The target is the pyocin activator protein PrtN from Chromobacteriaceae, or possibly one domain of it. The binder is a nanobody, and the site it faces lies mainly along a helix near the target's N-terminus.

Target sequence: MSKTEWLLMARYQTPSIPLATVCEEHFGLTEHEANRAASRNKLPVPTYRVGESKRSPRHIHINDLAALIDRRHAEAQRSWRTSQV

Starting nanobody: QVQLVESGGGLVQAGGSLRLSCAASGFTNRIALVYWYRQAPGKEREWVAAIRTLLGDTRYADSVKGRFTISRDNAKNTVYLQMNSLKPEDTAVYYCNVYERDRARRLTEYWGQGTQVTVSA

Computed backbone of the complex, before any changes:
């Protein structure tokens, strides 16, 4: 379990997070935009429905969110270091 | 004003025990996560133990596993580190590192000033 996953669990207190809870902060999308992107496989993490209905809310798994954050952090560090003279 | 006060440090003989406290005051939101770190002279600060205080789960560094126990009293907004079977290698300044969780589920980090633990041979 990564440090990021440990901290995210302290924030969200569930391994399965409703997409609506995180979409604005982590993806810069409104709930409607995030659901549309999810249906087209355009979000940077997998989504799933918790119920069997197409109307059930979409969720993301905390491990996938943590991995995304860590990847973007690593990318940002490389880009920042390359820009330093 | 937000304050963190570590206490319970001191001088103890090898094999002895101490109980450290990290008391939080002035926080408007609940404490969600507490770490204990230690730093020995001439060494880098190292992680010792962690508790997610709202969830209740704990983790320990291998060097202290089985000897140290982290616990909480959420009513007092205080976290404890029970240190048993102390060794001279445990000599360090011990710091608490606290994360406050607001209503938007954001975490804000705070550090205590540290408490000295000295274990004599």
């Amino acid at each position: 379990m990564s440090k990021t996953e440990w901290l995210l669990m302290a924030r969200y207190q569930t391994p399965s997070i409703p997409l609506a809870t995180v979409c604005e902060e982590h993806f810069g999308l409104t709930e409607h935009e995030a659901n549309r992107a999810a249906s087209r496989n355009k979000l940077p993490v997998p989504t799933y429905r918790v119920g069997e209905s197409k109307r059930s809310p979409r969720h993301i798994h905390i491990n996938d969110l943590a991995a995304l954050i860590d990847r973007r952090h690593a990318e940002a560090q490389r880009s920042w270091r390359t820009s330093q003279v | 004003q937000v304050q963190l006060v570590e206490s319970g440090g001191g001088l103890v003989q090898a094999g002895g025990s101490l109980r450290l406290s990290c008391a939080a005051s002035g926080f408007t939101n609940r404490i969600a996560l507490v770490y204990w770190y230690r730093q020995a002279p001439g060494k880098e600060r190292e992680w010792v133990a962690a508790i997610r205080t709202l969830l209740g789960d704990t983790r320990y560094a291998d060097s202290v596993k089985g000897r140290f126990t982290i616990s909480r009293d959420n009513a007092k907004n205080t976290v404890y580190l029970q240190m048993n079977s102390l060794k001279p290698e445990d000599t360090a300044v011990y710091y608490c590192n606290v994360y406050e969780r607001d209503r938007a589920r954001r975490l804000t980090e705070y550090w205590g000033q540290g408490t000295q633990v000295t274990v004599s041979a």

Each chain is numbered sequentially, without antibody numbering conventions. The site includes the target's helical K3, W6, L7, M9, A10, R11 and Y12, and the loop residue Q13. Nothing here is measured; every structure and effect is a prediction. All mutations are in the binder, and each mutant is compared with the parent sequence, the best design so far.

## Positions 52 and 57

True or false: R to W at position 52 with D to V at position 57 would outperform the parent sequence. True, by a large predicted margin, and this mutant becomes the parent sequence.

In CDR2, W52 keeps the arginine's hydrogen bond to the backbone of target W6 and its contacts with W6, M9 and A10. V57 gives up the aspartate's contact with W6. Binder Y35 and W47 now reach W6 while L33 leaves it, and binder A32 meets A10. Shedding charges beside this nonpolar patch may help, but neither mutation can be credited alone.

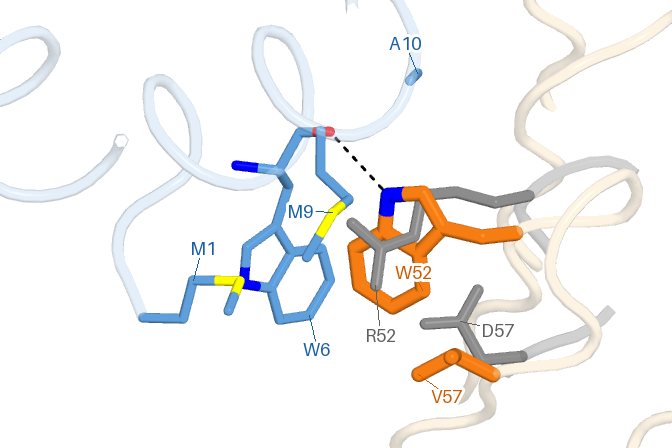
R to W at position 52 and D to V at position 57, with old side chains gray, new ones orange, and target M1, W6, M9 and A10 blue. The close-ups each come from a single predicted structure, whose polar contacts are dashed; only those that persist from model to model count as bonds in the text.

## Position 107

Does L to V at position 107 raise affinity? No, predicted affinity falls sharply.

L107 in CDR3 rests against target L7, A10 and R11. The mutant has no reliable modelled pose, perhaps because the shorter valine cannot span those residues.

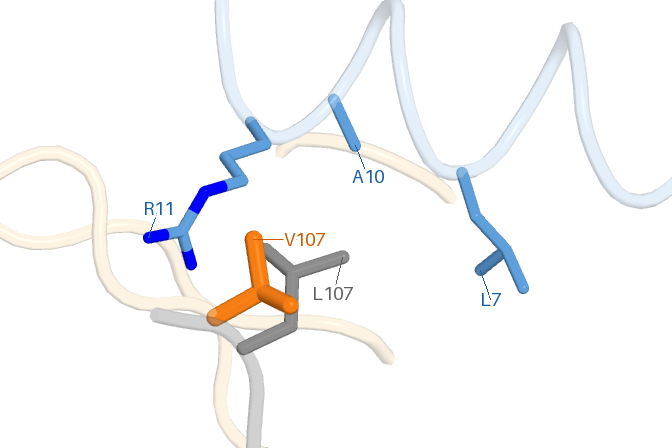
L to V at position 107, beside target L7, A10 and R11.

## Positions 33 and 54

A colleague thinks L to W at position 33 with L to F at position 54 weakens binding. Do you agree? Yes, predicted binding is much weaker.

L33 in CDR1 touches target A10, and L54 in CDR2 touches Q13. The mutant cannot be placed with confidence. Either ring might crowd the interface.

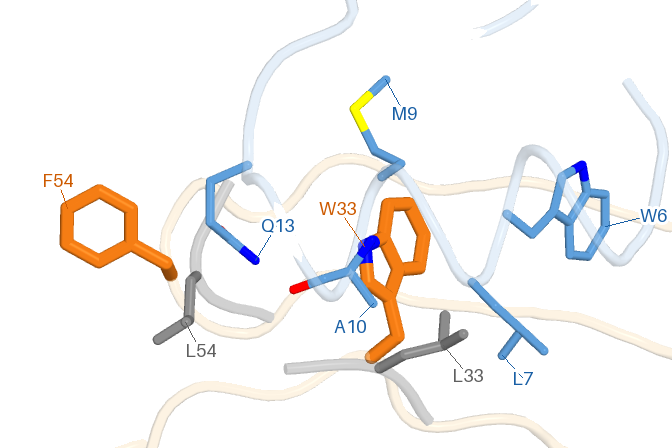
L to W at position 33 and L to F at position 54, laid onto the parent's pose near target W6, L7, M9, A10 and Q13.

## Positions 55 and 99

True or false: L to Y at position 55 with Y to H at position 99 would beat the parent sequence. False, it is expected to fall far short.

L55 in CDR2 lies against target M9 and Q13, and Y99 in CDR3 against L7. Both mutations add polarity at these contacts, but with no dependable pose their effects cannot be separated.

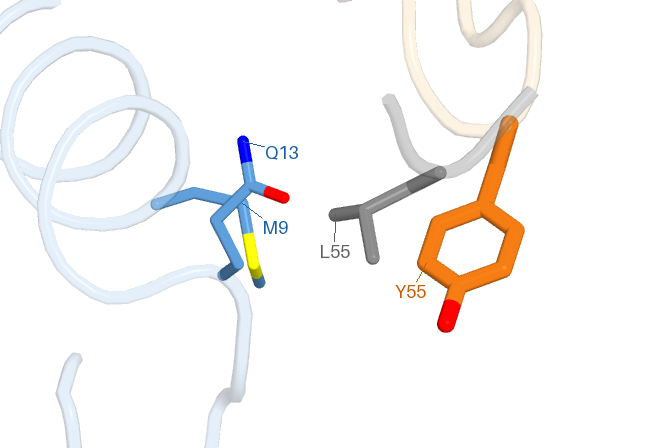
L to Y at position 55, beside target M9 and Q13.

## Position 55

Does L to Y at position 55 alone improve affinity? No, the prediction is a large loss.

The pose is again uncertain, so the tyrosine is enough to do the damage. Its ring may fit poorly where leucine meets target M9 and Q13. The effect of histidine at 99 remains unknown.

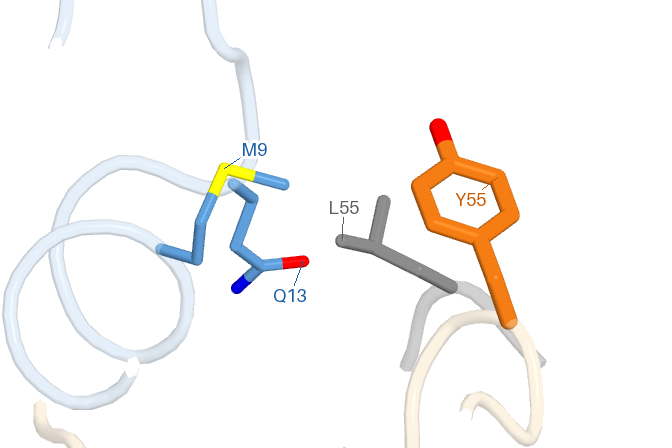
The single mutation L to Y at position 55, near target M9 and Q13.

## Position 105

Is a colleague right that R to G at position 105 binds more poorly? Yes, much more poorly in the prediction.

R105 in CDR3 lies along target R11 and Y12, and its backbone forms a hydrogen bond with R11. The mutant finds no convincing pose. Glycine removes the side-chain contacts and may loosen the loop that presents this bond.

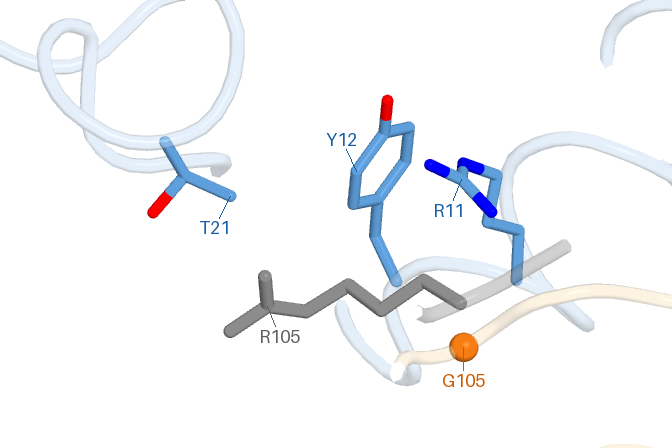
R to G at position 105, beside target R11, Y12 and T21.

## Positions 33 and 54

True or false: L to R at position 33 with L to E at position 54 would outperform the parent sequence. False, it is predicted to do far worse.

Charges replace the leucines touching target A10 and Q13, and no trustworthy pose emerges. Burying arginine against alanine is probably costly, though the glutamate could also contribute.

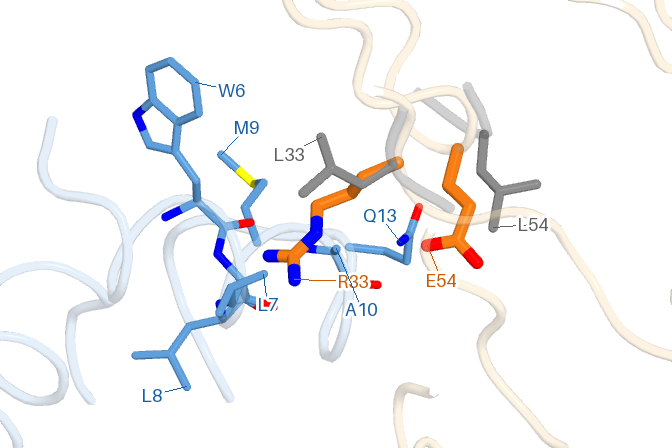
L to R at position 33 and L to E at position 54, laid onto the parent's pose near target W6, L7, M9, A10 and Q13.

## Positions 55 and 101

Do L to K at position 55 and R to V at position 101 together raise affinity? No, computed affinity drops steeply.

R101 in CDR3 hydrogen bonds to the backbone of target A10 and R11 and leans on R11. Valine's side chain cannot donate such bonds and only grazes both residues. K55 loses the leucine's hold on M9 and Q13. Binder W52 also leaves A10, although L33 regains W6. Both mutations plausibly cost something.

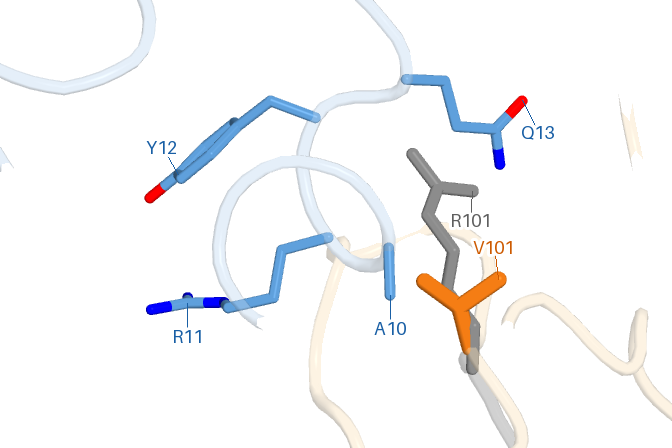
R to V at position 101, beside target A10, R11, Y12 and Q13.

## Position 105

A colleague expects R to W at position 105 to weaken binding. Does it? Yes, predicted binding suffers greatly.

Like glycine, tryptophan leaves the pose unresolved. Bulk alone seems no substitute for arginine's long, flexible chain along target R11 and Y12.

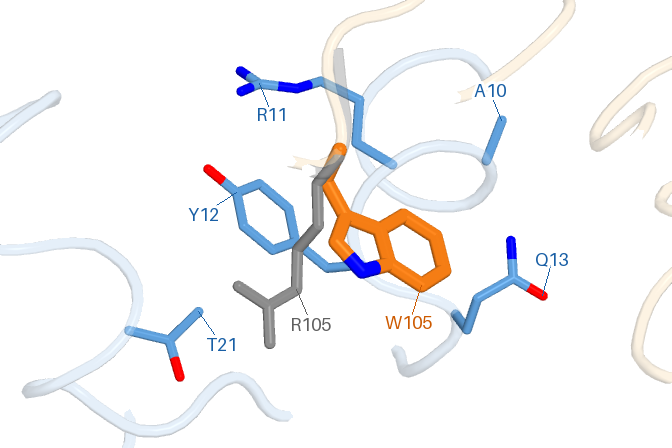
R to W at position 105, laid onto the parent's pose near target A10, R11, Y12, Q13 and T21.

## Positions 52 and 55

True or false: W to L at position 52 with L to I at position 55 would outperform the parent sequence. True, predicted binding improves, and both mutations carry forward.

L52 still touches target W6, M9 and A10 but loses the backbone hydrogen bond, while I55 only brushes M9 and Q13. Binder L33 regains W6 as Y35 and W47 leave it. The contacts do not readily explain the gain, but they suggest that this hydrogen bond is dispensable.

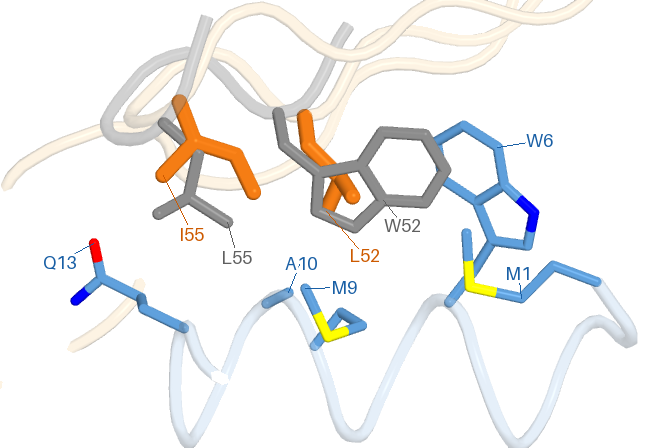
W to L at position 52 and L to I at position 55, near target M1, W6, M9, A10 and Q13.

## Positions 50 and 101

Does A to L at position 50 with R to H at position 101 improve affinity? No, a large drop is predicted.

Position 50 in CDR2 touches target W6 with either side chain. H101 loses the bonds to the A10 and R11 backbone and only skims A10 and Q13. That loss is a likely cause, though the larger L50 may add to it.

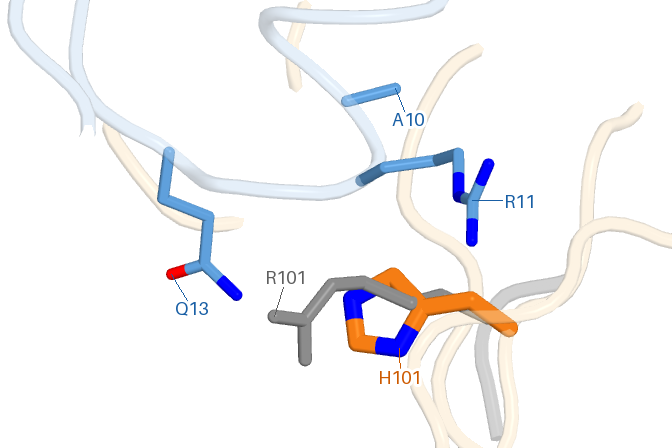
R to H at position 101, beside target A10, R11 and Q13.

## Positions 35 and 58

Is a colleague right that Y to D at position 35 with T to V at position 58 weakens binding? No, predicted binding is comparable, and the parent sequence stays.

Y35 in CDR1 touches target K3, whereas D35 makes no lasting contact despite its complementary charge. Position 58 in CDR2 just grazes W6 either way. The tyrosine's contact appears to be worth little, unless V58 offsets its loss.

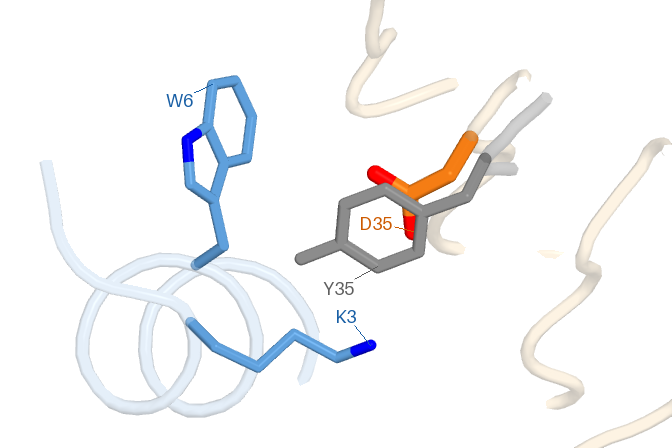
Y to D at position 35, beside target K3 and W6.

## Position 35

True or false: Y to F at position 35 would beat the parent sequence. True, it is predicted to bind better and becomes the parent sequence.

F35 keeps the contact with target K3 and adds one with W6. Without the hydroxyl, the ring probably settles more easily against the tryptophan.

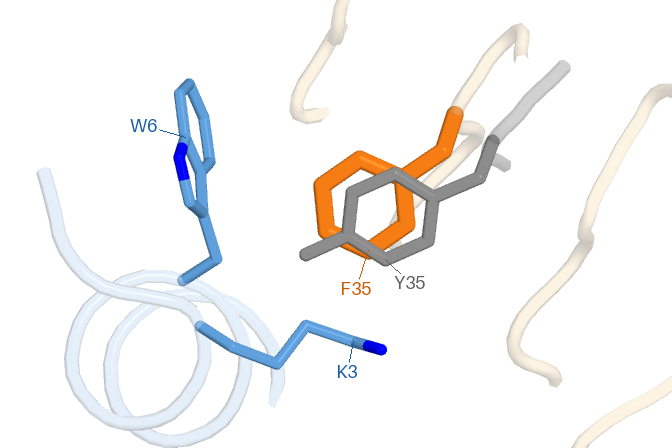
Y to F at position 35, beside target K3 and W6.

## Positions 101 and 107

Do R to V at position 101 and L to R at position 107 together raise affinity? No, expected affinity is far lower.

The mutant has no credible pose. V101 lacks the side chain that bonds to the target's A10 and R11 backbone, and R107 puts positive charge where leucine meets L7, A10 and R11. Either could be responsible.

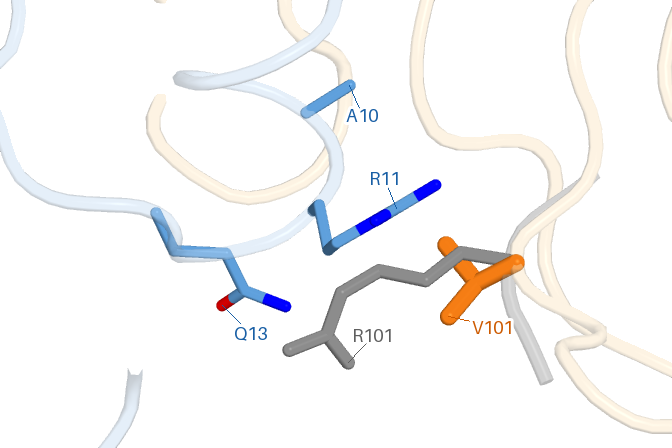
R to V at position 101, near target A10, R11 and Q13.

## Positions 35 and 107

A colleague thinks F to L at position 35 with L to H at position 107 binds more poorly. Is that so? Yes, by a wide predicted margin.

L35 keeps target K3 but loses W6, and H107 keeps A10 and R11 but loses L7. A new hydrogen bond from binder Y37 to K3 apparently cannot make up for the lost nonpolar contacts.

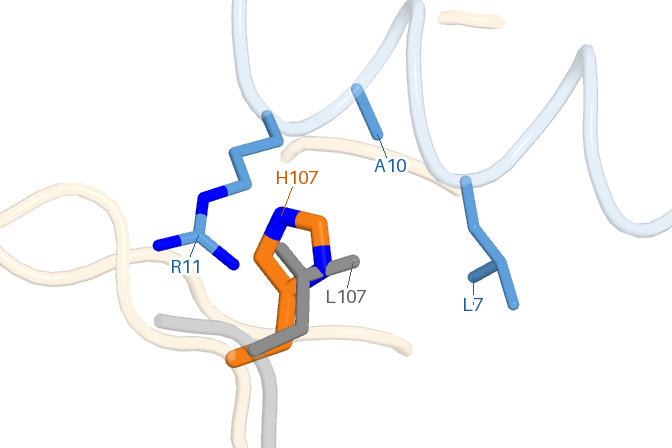
L to H at position 107, beside target L7, A10 and R11.

## Position 52

True or false: L to F at position 52 would outperform the parent sequence. False, predicted binding is far weaker.

F52 touches target W6 and M9 but loses A10, while binder W47 returns to W6. The earlier tryptophan did reach A10, so shape is a likelier problem than size alone.

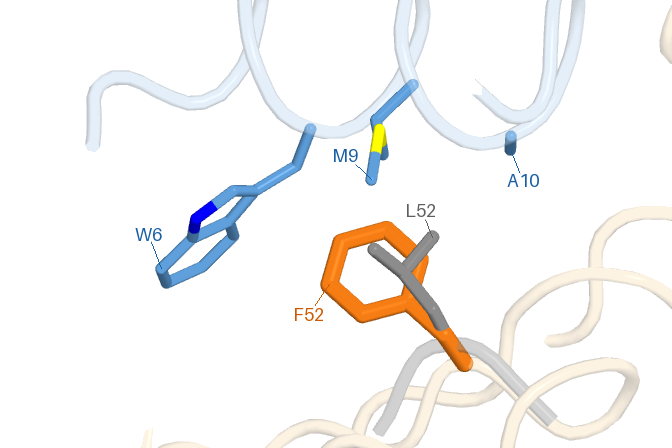
L to F at position 52, beside target W6, M9 and A10.

## Position 101

Does R to H at position 101 alone improve affinity? No, it lowers predicted affinity.

H101 keeps the contact and backbone bond with target R11 but loses the bond to A10, and binder R105 no longer lies against R11. Histidine seems too short to replace arginine fully. The loss is milder than when it accompanied L50, although the parent sequence also differs.

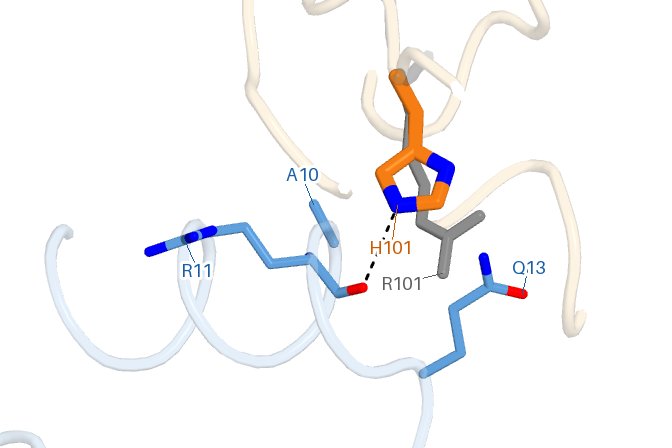
The single mutation R to H at position 101, near target A10, R11 and Q13.

## Positions 35 and 101

Is a colleague right that F to Y at position 35 with R to F at position 101 weakens binding? Yes, the predicted loss is large.

No well-defined pose remains. Y35 undoes the earlier gain beside target W6, and phenylalanine's ring cannot hydrogen bond to the A10 and R11 backbone. Both probably contribute.

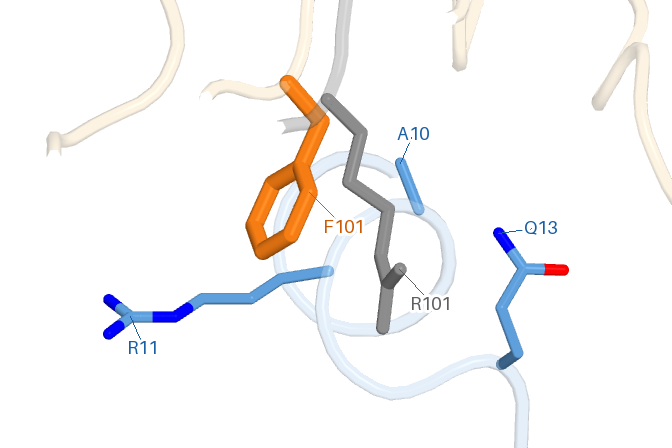
R to F at position 101, beside target A10, R11 and Q13.

## What this target wants

The best design carries Y to F at position 35, R to L at position 52, L to I at position 55 and D to V at position 57. It is predicted to bind far better than the starting nanobody, with a confidently modelled interface.

Final sequence: QVQLVESGGGLVQAGGSLRLSCAASGFTNRIALVFWYRQAPGKEREWVAAILTLIGVTRYADSVKGRFTISRDNAKNTVYLQMNSLKPEDTAVYYCNVYERDRARRLTEYWGQGTQVTVSA

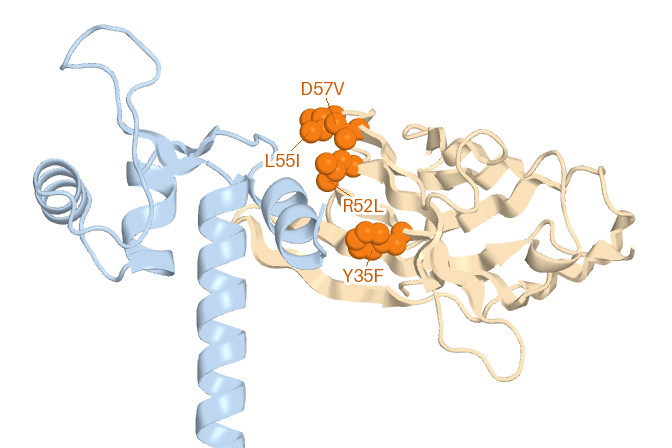
The final complex, with the target pale blue, the binder pale orange, and side chains that differ from the start as orange spheres.

The predictions favor a snug, mostly nonpolar surface against the target's helix. Binder F35 meets K3 and W6, L52 covers W6, M9 and A10, and L33 and L107 both reach L7 and A10. Binder A32, A50, L54, R59 and Y99 complete the interface, though none is tested alone. Near the helix's end, the predictions favor arginine at 101, bonding to the A10 and R11 backbone, and at 105, lying along R11 and Y12.

They disfavor replacing either arginine, shortening L107, or placing phenylalanine at 52 or tyrosine at 55. Paired mutations that put rings or charges at 33 and 54, or polar side chains at 107, also fare badly, though the blame there cannot be assigned to one position.